The site on this ImmA/IrrE family metallo-endopeptidase from Peptoniphilus posed a problem of mixed chemistry. Acidic side chains lay among aromatic and aliphatic ones, so a binder had to cover greasy surface without stranding charges away from water. Our starting point was a 64-residue minibinder with two helices. All structures and effects on binding here were computational predictions, and they may be mistaken.

Target sequence: MQREEIIKLANKTFKKFNTVDPFKIASDIDCKVIYRDMPKKIRGYTLKNFRINIVYLNENLDDNELRNTLLHELGHIFCKHDENRIFTSLKTRFVTAKLENEADLFSVAMLLNTLDKEDLEKYTSRQLSYMLGIEESKLDLYFF

Starting binder: NERARRLRRILRFLRGVLEWLGHMLENLADQGYEKRYQRTKRRYDRTLRIFRVVKVAYREARRQ

Co-folded model of the target and the binder:
Amino acid sequence: MQREEIIKLANKTFKKFNTVDPFKIASDIDCKVIYRDMPKKIRGYTLKNFRINIVYLNENLDDNELRNTLLHELGHIFCKHDENRIFTSLKTRFVTAKLENEADLFSVAMLLNTLDKEDLEKYTSRQLSYMLGIEESKLDLYFF
Amino acid sequence: NERARRLRRILRFLRGVLEWLGHMLENLADQGYEKRYQRTKRRYDRTLRIFRVVKVAYREARRQ
Repeated sequence: MQREEIIKLANKTFKKFNTVDPFKIASDIDCKVIYRDMPKKIRGYTLKNFRINIVYLNENLDDNELRNTLLHELGHIFCKHDENRIFTSLKTRFVTAKLENEADLFSVAMLLNTLDKEDLEKYTSRQLSYMLGIEESKLDLYFF
Repeated sequence: NERARRLRRILRFLRGVLEWLGHMLENLADQGYEKRYQRTKRRYDRTLRIFRVVKVAYREARRQ
């Protein structure tokens, strides 16, 4: 997907669910959220079984990281990425980097719906990172 | 008034945090993650206390 298409999708999703809260959105779309122990480098993944999405989150993450990982995984679902994504990521990292950036861009674009235009013009990237609870490096996907 | 506008923005931010922490707590409780539930609950309760203080300040600023 093009960058602008992902941003439009995030804005449409926000309008549809009237929230950026990924736990609420997951519940609304009948997406199961399950916590499992995982290797440190894996934050979460999504499987699709018989029309139901299941998101597995690494139980060792902190609260903000769990929220952000769930929103990232919803990005894969709404962008209609391949449900075999975890297998692809482990085998062909270069090929999946684009899809990961798309999911991260979706996440940032979603969270920015909590801010009005004045907030975006007023605050630095570091301040926005703190306010949104997301890594500053991910904001660069939106602004650059 | 500028102070009231600033406080309203802070309340909106805190309400958002309470929302997603609240839904997360429900999910954790359903799966029996007791230790993590308690840690997240403490953060929720601290955030709620701050929200209430800021809400009082907002009401006072709005009267000016």

A script chose the edits, always at binder positions. Each mutant was made from, and compared with, the working design, the best one up to that point.

## Mutant 1

We began with R to E at position 9, R to I at 12 and N to R at 27. Both arginines had formed salt bridges with the target's D119, while N27 hydrogen-bonded to its Y35. The predicted effect was strongly negative, and no reliable pose emerged. Removing both bridges and placing an acid near an aspartate may have been responsible, though position 27 could have contributed.

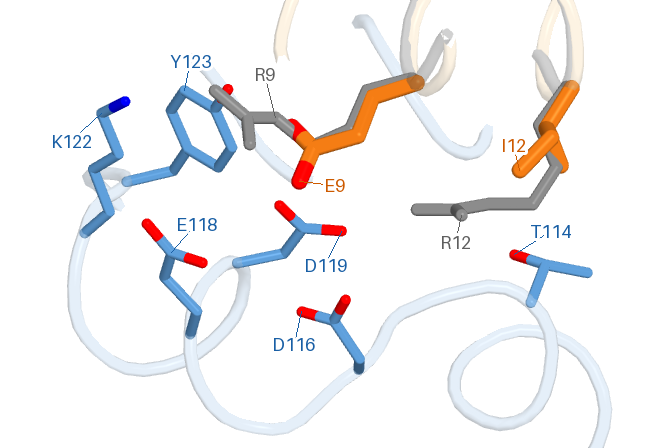
R to E at 9 and R to I at 12, overlaid on the earlier pose near target D119 and K122, with old side chains gray, new ones orange and target residues blue. In every panel, a dashed line is a polar contact in that particular model; the text counts only contacts that most of the models share.

## Mutant 2

Next came W to H at position 20 and Y to A at 33. The tryptophan had rested against the target's D21, D63, N64 and R67, and the tyrosine against its Y35. Predicted affinity decreased sharply. The model could not place the binder with confidence, perhaps because two broad aromatic surfaces had shrunk at once.

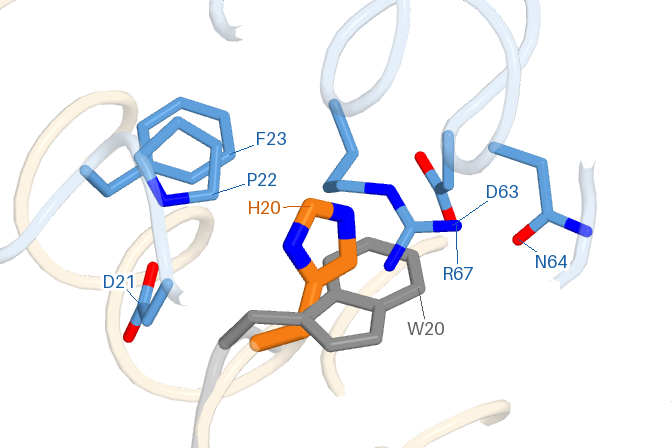
W to H at 20, overlaid on the earlier pose near target D21, D63, N64 and R67.

## Mutant 3

N to Q at position 27 and L to M at 28 altered two residues that lay against the target's Y35. Predicted binding was stronger, and this became the working design. Q27 kept the hydrogen bond to that tyrosine and also reached the target's V33, including its backbone, while M28 preserved the packing. The binder's K35 gained a salt bridge to the target's E59. Glutamine's extra reach plausibly helped, although neither edit was tested alone.

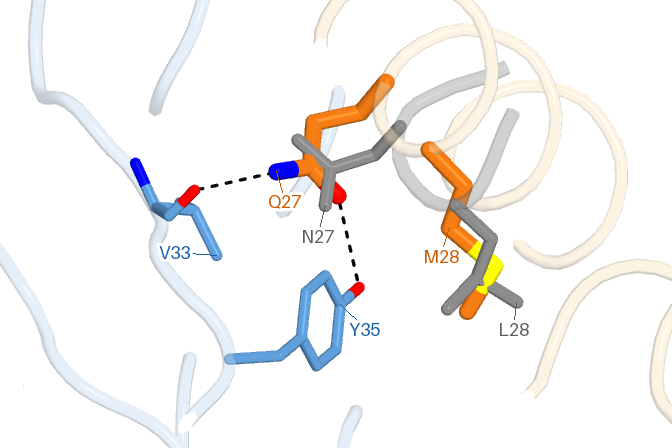
N to Q at 27 and L to M at 28, beside target V33 and Y35.

## Mutant 4

This mutant paired W to Q at position 20 with T to S at 40. W20 had spanned the target's D21 and R67, and T40 had both packed against and hydrogen-bonded to its D63. The predicted effect was large and negative, leaving no trustworthy pose. Serine retained a hydroxyl, but both replacements offered less nonpolar surface, a likely cost.

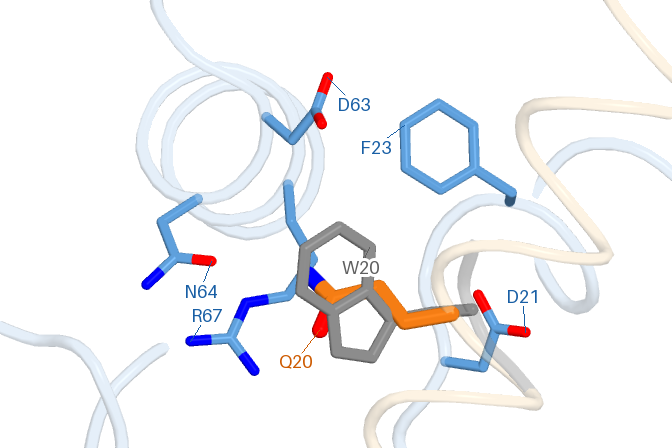
W to Q at 20, overlaid on the earlier pose near target D21, F23, D63 and R67.

## Mutant 5

Here the edits were R to K at position 12, F to V at 13 and H to S at 23. The old residues had contacted the target's D119, M131, and D21 with K24, respectively. Predicted affinity increased, so all three were carried forward. K12 bridged to the target's D116 instead, V13 still met its M131, and S23 kept the hydrogen bond to its D21 while touching its F23. Smaller side chains apparently sufficed, but the contacts did not single out a cause.

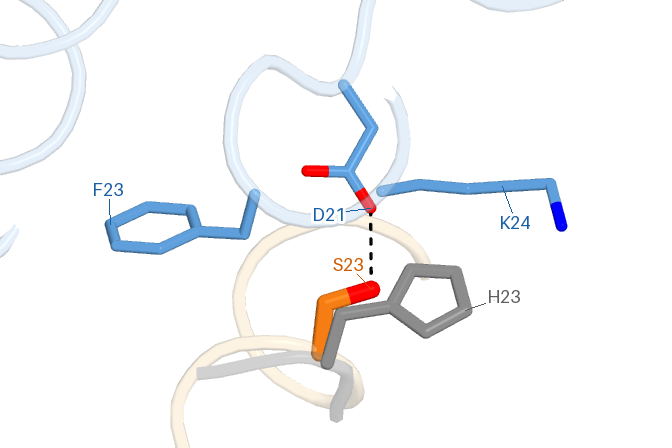
H to S at 23, beside target D21, F23 and K24.

## Mutant 6

W to I at position 20 came with T to R at 40. The tryptophan by then also touched the target's F23, and the threonine still held its D63. Predicted binding was much weaker, with no convincing placement of the binder. Isoleucine may have been too small, or arginine too bulky.

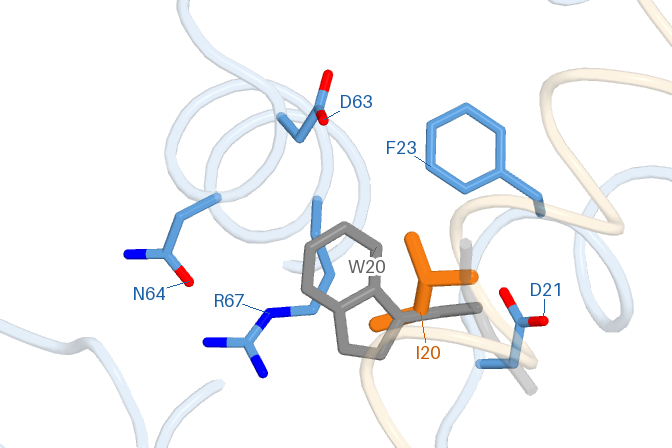
W to I at 20, among target D21, F23, D63, N64 and R67.

## Mutant 7

W to I at position 20, in the same patch, was now combined with E to K at 26, which had no lasting target contact. Predicted affinity again decreased steeply. I20 reached the target's D21, F23 and R67 but missed D63 and N64, while K26 found no steady partner. The lost ring was the likelier cause: being hydrophobic seemed insufficient without tryptophan's breadth.

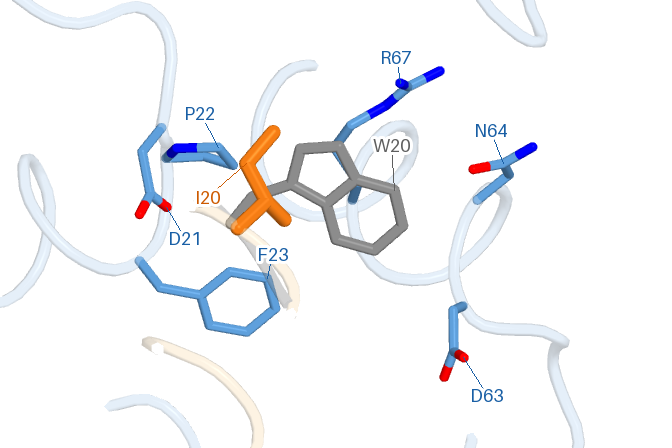
W to I at 20, with target D21, F23, D63, N64 and R67.

## Mutant 8

R to A at position 6 replaced a residue without a stable partner, and T to R at 40 replaced a hydrogen-bond donor to the target's D63. The predicted effect was negative. R40 bonded to the backbone of the target's L61, and the binder's R36 lost its salt bridge to D63. An added positive charge near an acid looked attractive, but it probably competed with an arginine already there.

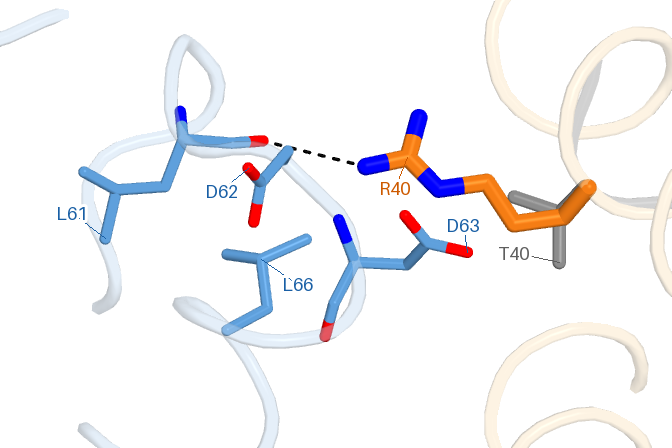
T to R at 40, near target L61, D62, D63 and L66.

## Mutant 9

The edits were R to A at position 9 and Y to K at 33. R9 had lain against the target's D119, K122 and Y123, and Y33 had packed against its Y35 and bonded to that residue's backbone. The predicted effect was positive, and this mutant became the working design. A9 still touched the target's Y123, and the binder's V13 gained contact with the target's L115. K33 kept the packing against Y35 and formed a salt bridge with the target's E59. Lysine's hydrocarbon stem and charged tip seemed to suit that pair, though the credit could not be divided between the edits.

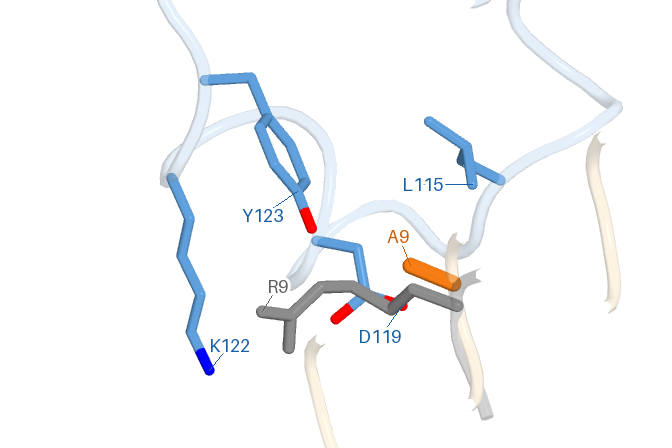
R to A at 9, near target L115, D119, K122 and Y123.

## Mutant 10

We then saw R to S at position 8 and R to Q at 43. R8 had only grazed the target's D116, whereas R43 had bridged to its D63 and hydrogen-bonded to its N64. Predicted binding was far weaker, and the pose became uncertain. Losing the better-connected R43 probably mattered more, since glutamine cannot form a salt bridge.

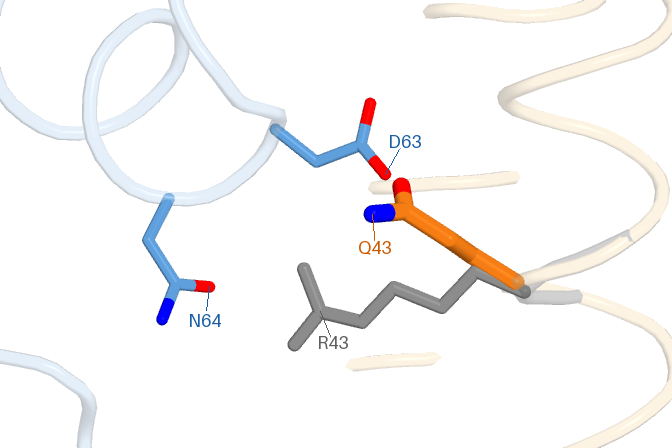
R to Q at 43, overlaid on the earlier pose beside target D63 and N64.

## Mutant 11

This mutant carried R to W at position 6, A to L at 9 and K to R at 12. R6 had brushed the target's Y123, A9 had packed against it, and K12 had paired with the target's D116. Predicted affinity was essentially unchanged, and the working design stayed. W6 met Y123, L9 spread to the target's L115 and D119, and R12 kept the bridge while adding a backbone hydrogen bond. However, the binder's V13 lost the target's L115 and M131, so the added bulk may simply have traded contacts.

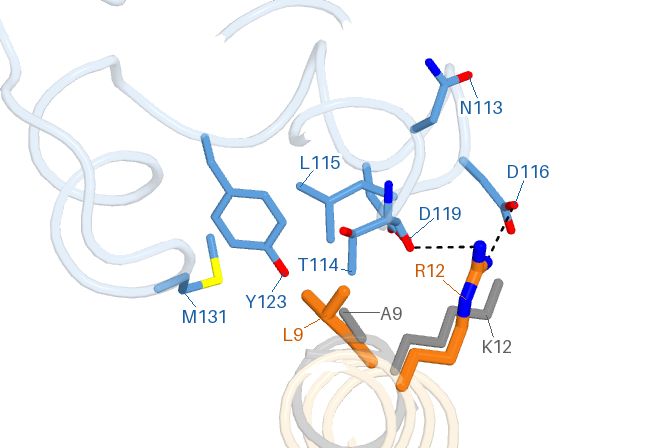
K to R at 12 and A to L at 9, near target L115, D116, D119 and Y123.

## Mutant 12

S to H at position 23 restored the original residue where serine had bonded to the target's D21. It came with V to N at 54, which had no steady contact. The predicted effect was neutral, and neither edit was kept. H23 made the same hydrogen bond and also touched the target's K24, suggesting that either donor could serve.

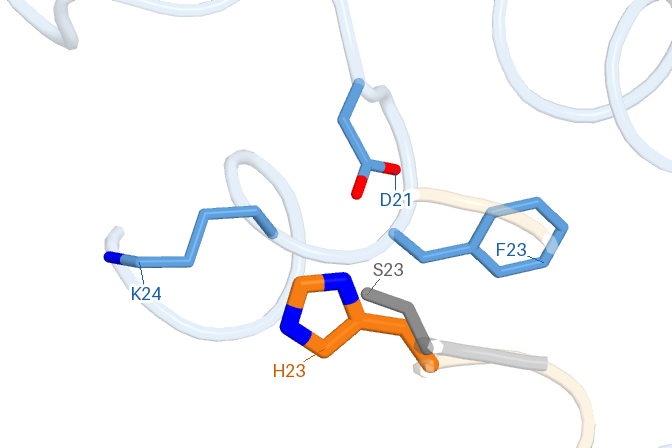
S to H at 23, beside target D21, F23 and K24.

## Mutant 13

R to Q at position 8 was paired with Q to F at 31. R8 had skimmed the target's D116, and Q31 had hydrogen-bonded to the backbone of its V33 and Y35. Predicted affinity decreased. F31 made only glancing contact, and the binder's K33 lost its packing against Y35. This stretch of target strand seemed to need a polar partner, which a phenyl ring could not supply.

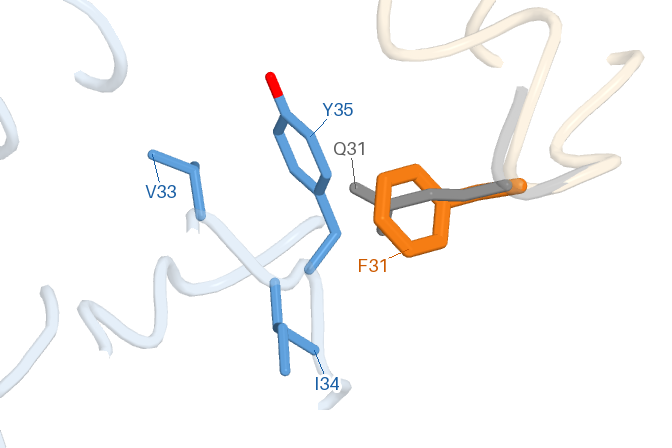
Q to F at 31, along target V33, I34 and Y35.

## Mutant 14

Three edits came together: R to K at position 5, A to S at 9 and R to L at 36. R5 had sat near the target's like-charged K122, and A9 against its Y123. R36 had bridged to the target's D63 and bonded to the backbone of its E59 and L61. Predicted binding was about as strong as before, so the edits were not adopted. S9 hydrogen-bonded to Y123, L36 packed against the target's Y35 and E59, and the binder's R39 took over the bond to L61. These gains may have offset the lost polar contacts.

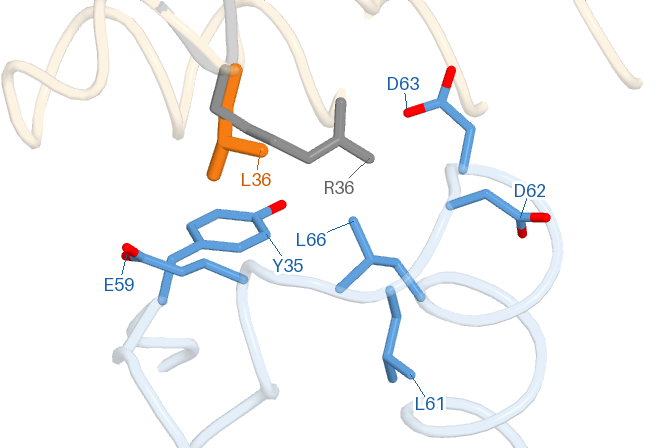
R to L at 36, near target Y35, E59, L61 and D63.

## Mutant 15

Here we had R to Y at position 5, M to K at 24 and R to S at 39. R5 had neighboured the target's K122 and R39 had brushed its loop around L61, while M24 had nestled against its F23, D63 and L66. The predicted effect was heavily negative, and no dependable pose remained. Pushing a charge into methionine's largely nonpolar surroundings was the likeliest explanation, even with an aspartate nearby.

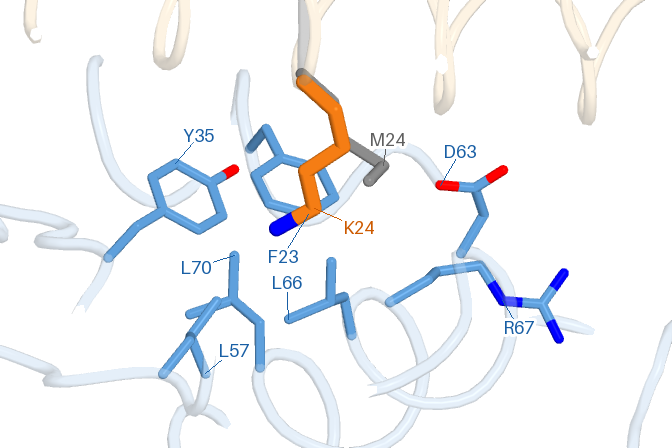
M to K at 24, overlaid on the earlier pose near target F23, D63 and L66.

## Mutant 16

S to E at position 23 and M to T at 28 replaced residues touching the target's D21 and Y35, respectively. Predicted affinity decreased greatly, and the binder's placement was unresolved. Glutamate could have repelled the aspartate, and threonine may have been too short to reach the tyrosine.

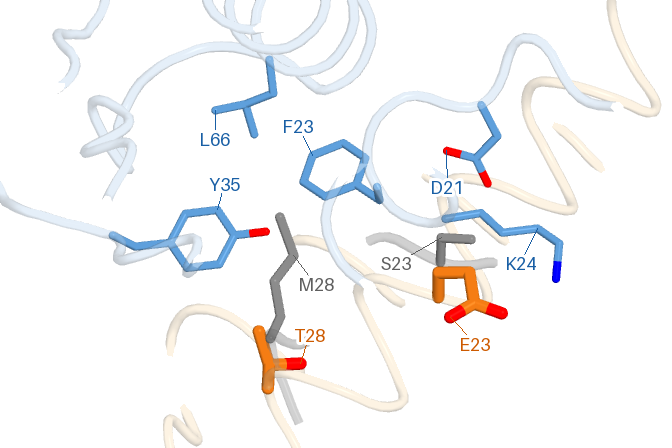
S to E at 23 and M to T at 28, near target D21, F23 and Y35.

## Mutant 17

A to G at position 9 and R to A at 36 trimmed the residues facing the target's Y123 and its E59, L61 and D63. Predicted binding was weaker. Both new residues scarcely reached the target. The binder's R39 again supplied backbone bonds, but its T40 lost the target's D63 and its R43 lost N64. Unlike leucine, alanine offered little replacement packing at 36, and glycine may also have loosened the first helix.

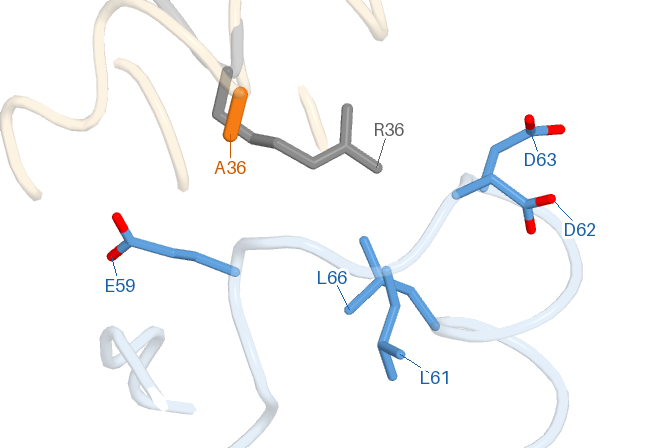
R to A at 36, near target E59, L61 and D63.

## Mutant 18

A to K at position 9 accompanied S to F at 23. A9 had touched the target's Y123, and S23 its D21 and F23. The predicted effect was markedly negative, with no credible pose. Arginine had been accommodated at 9, so suspicion fell more on phenylalanine, which could not hydrogen-bond to D21.

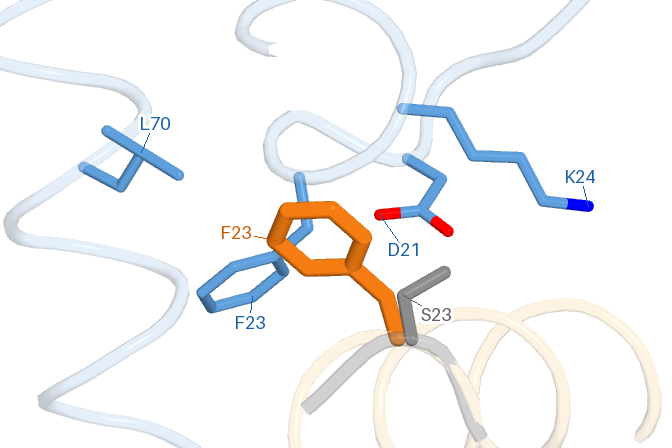
S to F at 23, overlaid on the earlier pose near target D21, F23 and K24.

## The resulting design

The best design overall was mutant 9, which also carried the edits of mutants 3 and 5. Its predicted binding was far stronger than that of the starting binder, and its interface was modelled with confidence.

Final binder: NERARRLRAILKVLRGVLEWLGSMLEQMADQGKEKRYQRTKRRYDRTLRIFRVVKVAYREARRQ

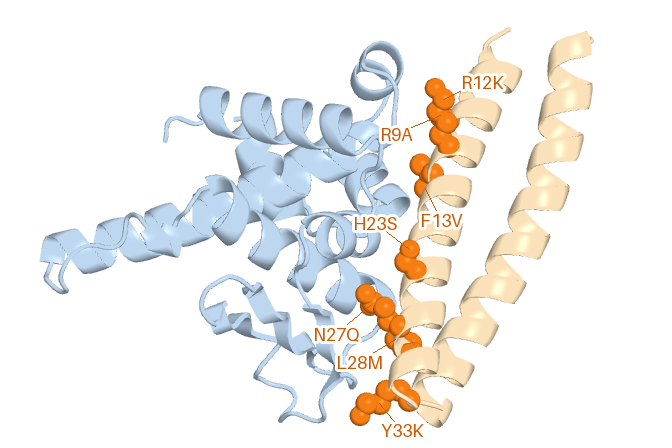
The whole final complex, with the target pale blue, the binder pale orange and side chains that differ from the start as orange spheres.

## What the target wanted

The predictions favored a core of tryptophan at binder position 20 and nonpolar methionine at 24, against the target's F23 and the helix bearing D63. Every mutant that replaced either fared much worse. Beside them, serine or histidine at 23 gave the target's D21 a hydrogen-bond donor.

Around the target's Y35, the predictions favored glutamines at binder positions 27 and 31 for hydrogen bonds, methionine at 28 for packing, and lysine at 33 to reach the target's E59. On the binder's second helix, T40 and R43 held the target's D63 and N64, while position 36 accepted arginine or, alongside other edits, leucine. Near the target's D116, L115 and Y123, a basic residue at 12, valine at 13 and alanine at 9 sufficed, with no predicted gain from extra bulk.

Since edits always came in groups, the warnings were inferences. The predictions argued against shrinking position 20, charging 24, placing acids at 9 or 23, putting phenylalanine at 23 or 31, crowding 40 with arginine, and removing the charge at 43.